The target is a plasmid stabilization protein, or possibly one domain of it, and the binder is a nanobody.

Target sequence: MLKYFLHPAAEKELSRIPLKEQGRIIEKLQELCRFSHPLQHQKVIKLGGKEYEEFRLRVGDYRIKFIFRKPSFIFITHVQHRQVGY

Starting nanobody sequence: QVKLEESGGGLVQAGGSLRLSCAASGSTVNSLLMGWFRQAPGKEREFVADIFPGSGRTYYADSVKGRFTIYRDNYKNTVYLQMNSLKPEDTAVYYCNAIDVSRSREYWGQGTQVTVSS

Co-folded model of the target and the binder:
């Protein structure tokens, strides 16, 4: 079972999102935590081009970036709306 | 550029204690995800403990929870790992790790040897 924890920056980003969307994001993070590895979730991909191992979970129009610490810890680094251009 | 230097390793009898230090330069430890990993001969490097930037919230591997404590001194720009009730299976090279989330950079120290004799 995975456990998640939010970086202070991600907490701030999440707090600025409408409450209904916050609830959906939390629900999906809890769903992710039922697995033993992040890549077992269909909406998780591994991000490339980083010096450390980083992953992304898609929740509707939001992207949740996180670091995986074996065997069970997920550290959420960003909660961001998808890029629309600017 | 962040640099990390570990110290405090050594030989200790089972049940004993050691405190590891990780002195950082090039950024403040309060702004980094700081942590400790360890690697025993012939094994993969494994997570030991993290301390989060800002709040200082901590996380531990199950194998060390209750025995090890990670903390930082922002004045000395140093992160510590207090290791109590040491066991022979704690024998490893311990590495300090830092992640600068804002710059997507990861840094490692050189490692310090901890040997726990029975």

The site spans strands bearing target F5, I67, R69, F73, F75 and T77, and loops bearing H7, K50, E51 and Y52. Numbering runs sequentially along each chain, without an antibody scheme, and every edit is in the binder. All structures and outcomes are computed from models of the interface, not measured.

## Design 1: S104L

S104L reduces predicted binding. In CDR3, S104 hydrogen bonds to target K50. Leucine cannot make that side-chain bond, but the complex has no reliable pose, so the cause is uncertain. The starting sequence remains the working design.

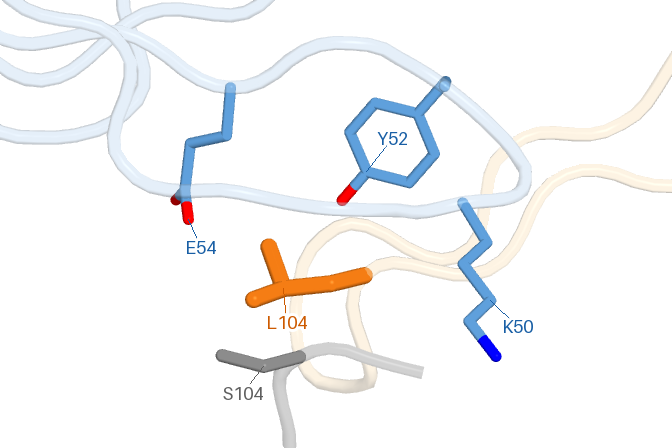
S104L near target K50, Y52 and E54, with the old side chain gray, the new one orange and target residues blue. Throughout, dashed lines are the polar contacts of just the one model drawn; the text follows the consensus of the predictions, so the two can differ.

## Design 2: D50E and R105Y

D50E with R105Y gives a poorer predicted binder and is dropped. D50 in CDR2 forms a salt bridge with target R69, and R105 in CDR3 forms one with target E51. The edits lengthen the acid and remove the positive charge, but without a dependable pose neither can be blamed.

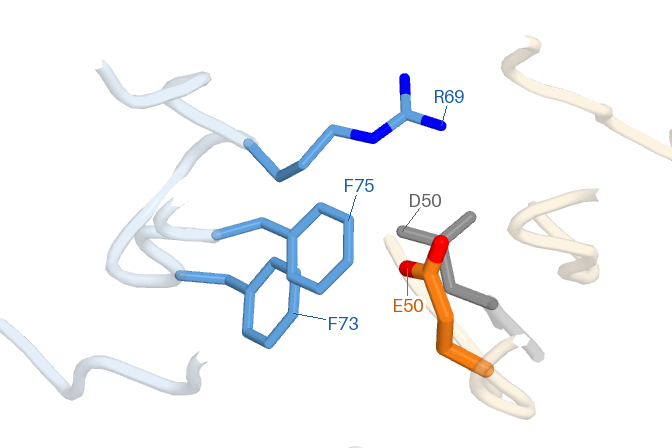
D50E near target R69, F73 and F75.

## Design 3: D50P and V101F

With D50P and V101F, the modelled interface improves, and both enter the working design. Proline gives up the salt bridge but stays against target F75, while framework F47 gains contact with target R69 and F75 and a backbone hydrogen bond to K70. In CDR3, valine touches target H7 and T77, whereas phenylalanine reaches Y52, I67 and T77. Better nonpolar packing may outweigh the losses, which include the bond from S104 to target K50.

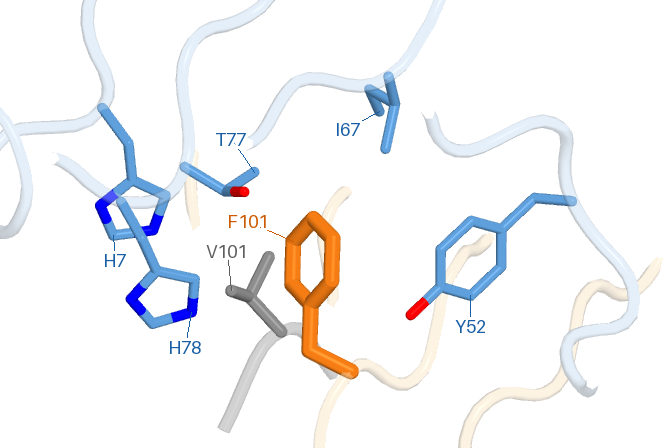
V101F among target H7, Y52, I67, T77 and H78.

## Design 4: Y59F

Y59F leaves predicted binding essentially unchanged and is not adopted. Either ring at this CDR2 position rests against target F5, so the hydroxyl appears dispensable.

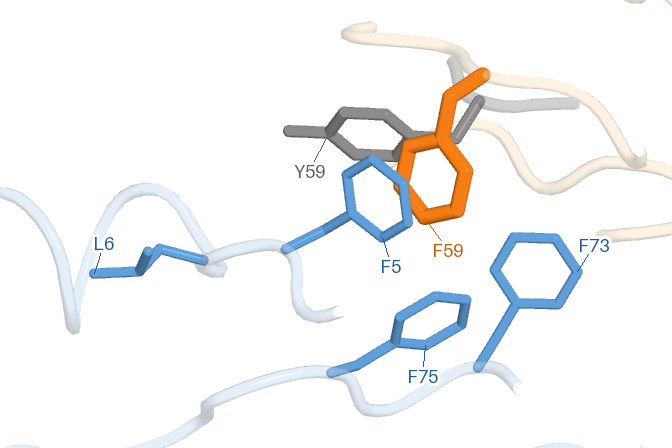
Y59F near target F5, L6, F73 and F75.

## Design 5: Y59F and F101V

Combining Y59F with F101V is predicted to be damaging, and neither is kept. F59 still meets target F5, but valine trades target Y52 and I67 for H7. Since Y59F alone is neutral, the smaller residue at 101 is the likely cause, even though binder I99 regains contact with target I67.

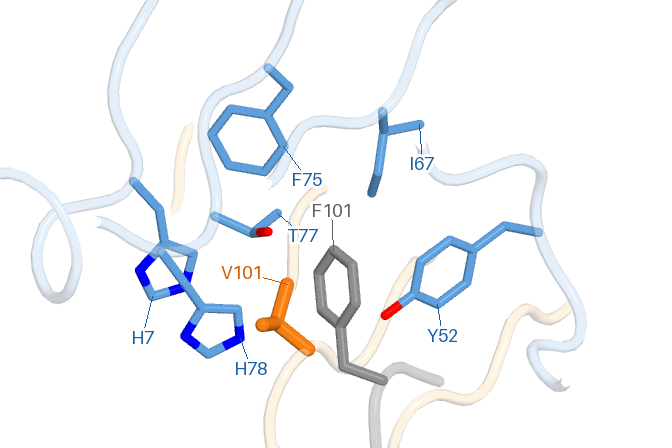
F101V among target H7, Y52, I67, F75, T77 and H78.

## Design 6: P53N

P53N is predicted to be advantageous and joins the working design. The CDR2 proline only grazes target H7, whereas asparagine lies against it and forms a hydrogen bond. A small amide probably suits the polar histidine ring.

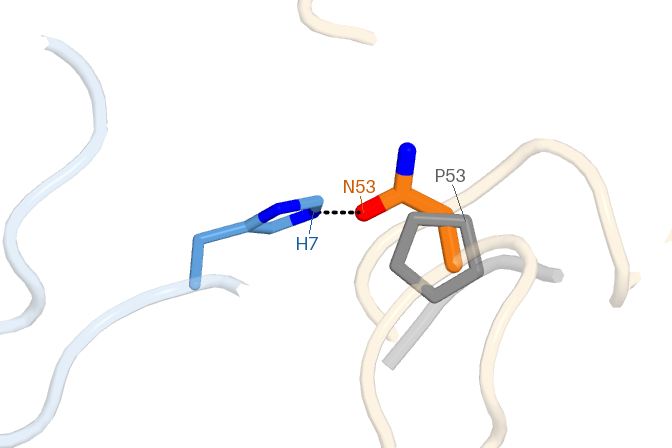
P53N beside target H7.

## Design 7: S104R and R105L

S104R with R105L strongly reduces predicted binding, and the pair is discarded. R104 keeps the backbone hydrogen bond to target E51 but brings a positive charge close to target K50. L105 still touches target E51, without arginine's complementary charge. Both changes plausibly worsen the electrostatics, and framework A61 also loses target F73.

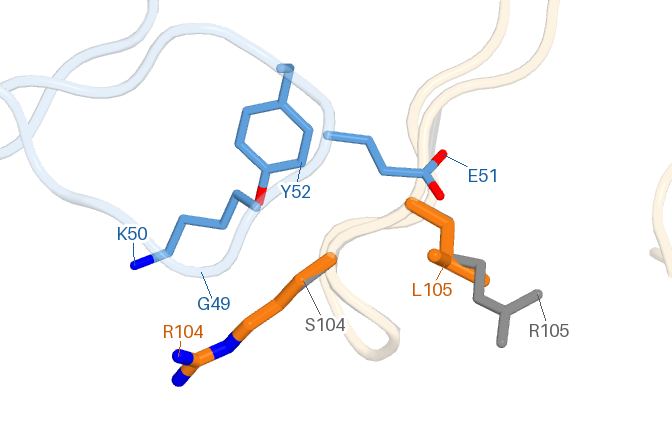
S104R and R105L near target G49, K50, E51 and Y52.

## Design 8: F52S and N97T

The modelled interface deteriorates sharply with F52S and N97T, so neither is retained. F52 in CDR2 covers target H7, P8 and F75, while serine only brushes H7 and P8. In CDR3, threonine preserves the hydrogen bond from position 97 to target R69. Lost aromatic packing is a plausible cause, although the edits are not separated.

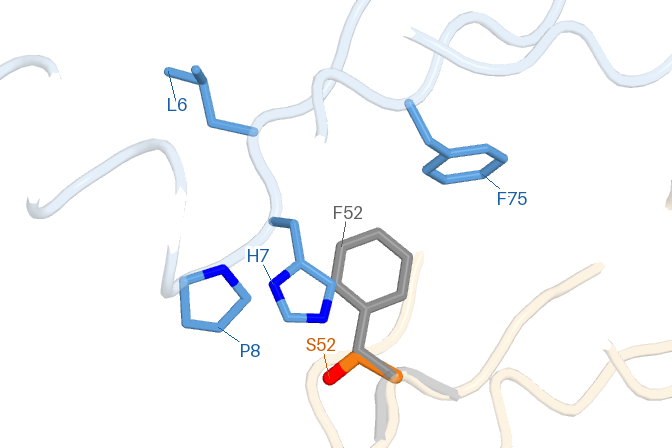
F52S near target L6, H7, P8 and F75.

## Design 9: N53W

N53W is predicted to be very harmful, and N53 stays. Tryptophan loses the hydrogen bond to target H7 and finds no lasting contact, suggesting that bulk cannot replace a well-placed polar group. New contacts from P50 to target F73 and Y59 to target F75 do not compensate.

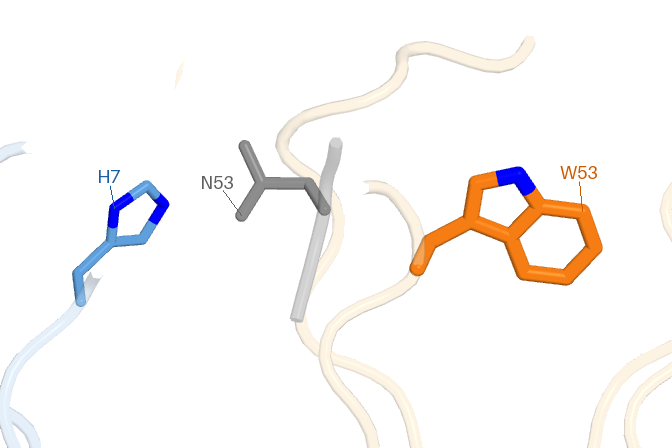
N53W beside target H7.

## Design 10: Y59F and N97T

Y59F with N97T makes a poorer predicted binder and is set aside. Contact with target F5 persists, but T97 scarcely reaches target R69, to which asparagine hydrogen bonds. Given the earlier neutrality of Y59F, the shorter threonine is the likelier cause, although it does make the bond in design 8.

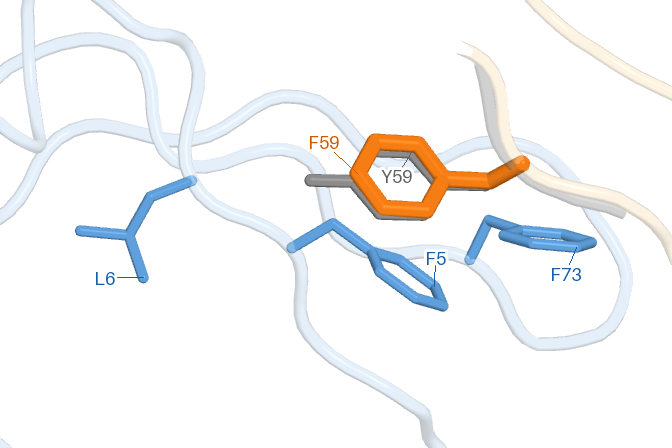
Y59F near target F5, L6 and F73.

## Design 11: N53P and N97T

Predicted binding is reduced by N53P and N97T, leaving the working design as it is. Proline gives up the hydrogen bond to target H7, while T97 holds its bond to target R69. The result agrees with design 6, though threonine may also contribute.

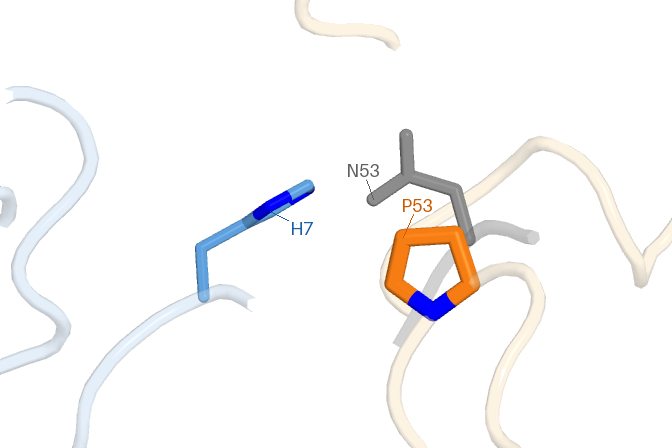
N53P beside target H7.

## Design 12: Y59N and R105A

Y59N and R105A together are predicted to be highly damaging and are not kept. Asparagine has little of tyrosine's contact with target F5, and alanine little of arginine's contact with target E51. I99 also loses target R69, while F52 gains target F5. Shrinking both side chains probably leaves too much surface uncovered.

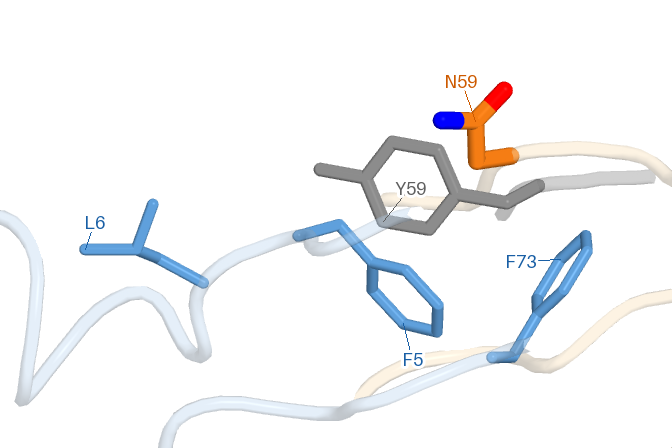
Y59N near target F5, L6 and F73.

## Design 13: R105H

R105H is predicted to be tolerated, without a clear gain, so arginine stays. Histidine keeps the contact with target E51 and adds a hydrogen bond, suggesting that another sizeable polar side chain can serve here.

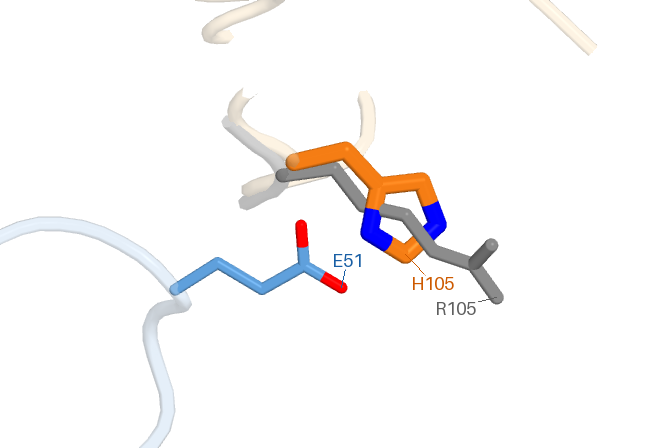
R105H beside target E51.

## Design 14: P50D and F101V

P50D with F101V yields a much poorer predicted binder and is dropped. Aspartate restores the salt bridge to target R69 but leaves F75, and valine retains only target T77. Binder F47 loses the contacts gained in design 3. The salt bridge appears insufficient to offset the lost packing and backbone bond.

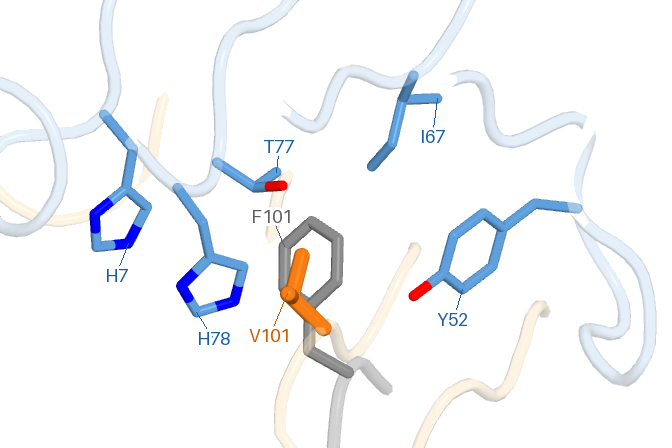
F101V among target H7, Y52, I67, T77 and H78.

## Design 15: N53L and Y59F

With N53L and Y59F, the modelled interface deteriorates greatly, and neither is adopted. Leucine is close to asparagine in size but cannot hydrogen bond to target H7 and has no stable contact. F59 extends from target F5 to F73 and F75, while A61 loses F73. The other results at 53 point to the missing polar bond as the main cost.

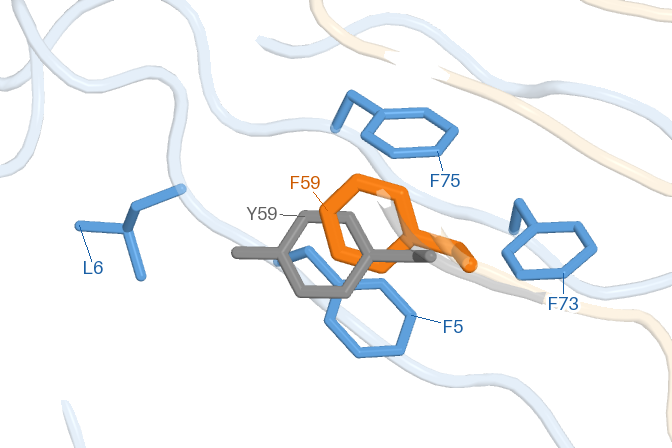
Y59F near target F5, L6, F73 and F75.

## Design 16: Y59F and S104G

Y59F with S104G improves predicted binding, and both enter the working design. F59 stays against target F5. Glycine sheds serine's contact with target K50 but keeps the backbone hydrogen bond to E51. The earlier neutrality of Y59F suggests that glycine helps, perhaps by letting the loop settle, but it is not tested alone and the contacts do not explain the gain.

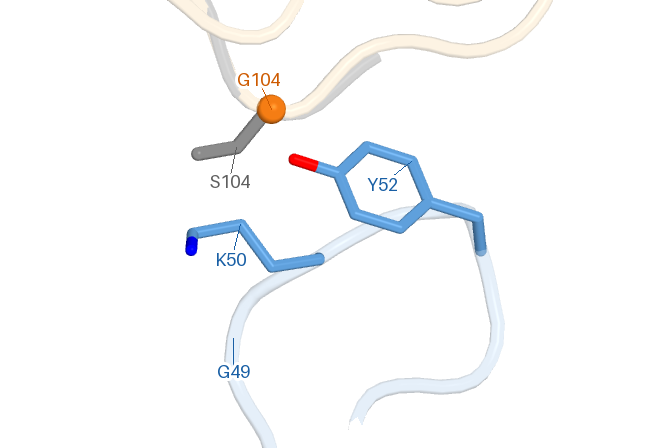
S104G near target G49, K50 and Y52.

## The resulting design

Design 16 is the best overall, carrying D50P, P53N, Y59F, V101F and S104G. Its interface is confidently modelled, and its predicted binding is far better than that of the starting nanobody.

Final sequence: QVKLEESGGGLVQAGGSLRLSCAASGSTVNSLLMGWFRQAPGKEREFVAPIFNGSGRTFYADSVKGRFTIYRDNYKNTVYLQMNSLKPEDTAVYYCNAIDFSRGREYWGQGTQVTVSS

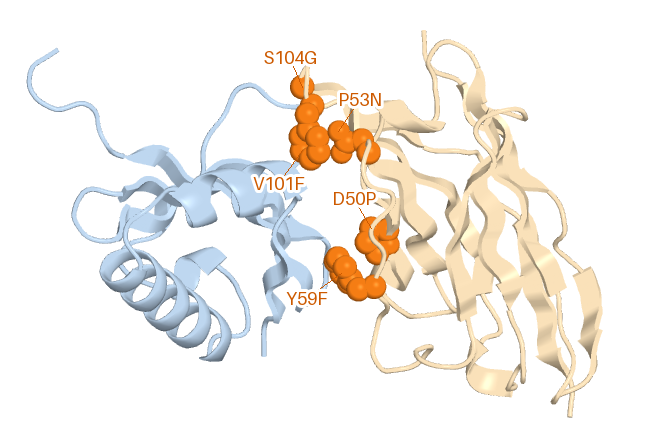
The final complex, with the target pale blue, the binder pale orange and side chains that differ from the start as orange spheres.

## What the target wants

The predictions favor aromatic cover for the target's nonpolar surface: binder F47 over target F73 and F75, F52 over H7, P8 and F75, tyrosine or phenylalanine at 59 against F5, and F101 across Y52, I67 and T77. Proline at 50, against target F75, is favored over aspartate when paired with F101.

Polar positions call for matched partners: asparagine at 53 for target H7, probably asparagine at 97 for target R69, and arginine or histidine at 105 for target E51. Position 104 appears best kept small, bonding to target E51 through its backbone. The final model also has salt bridges from binder R57, D62 and E106 to target E11, K3 and R69, respectively, which no edit tests.

The predictions argue against hydrophobic residues at 53, large residues at 104 and valine at 101. On evidence from paired edits only, they also disfavor positive charge beside target K50 and small side chains at binder positions 52, 59 and 105.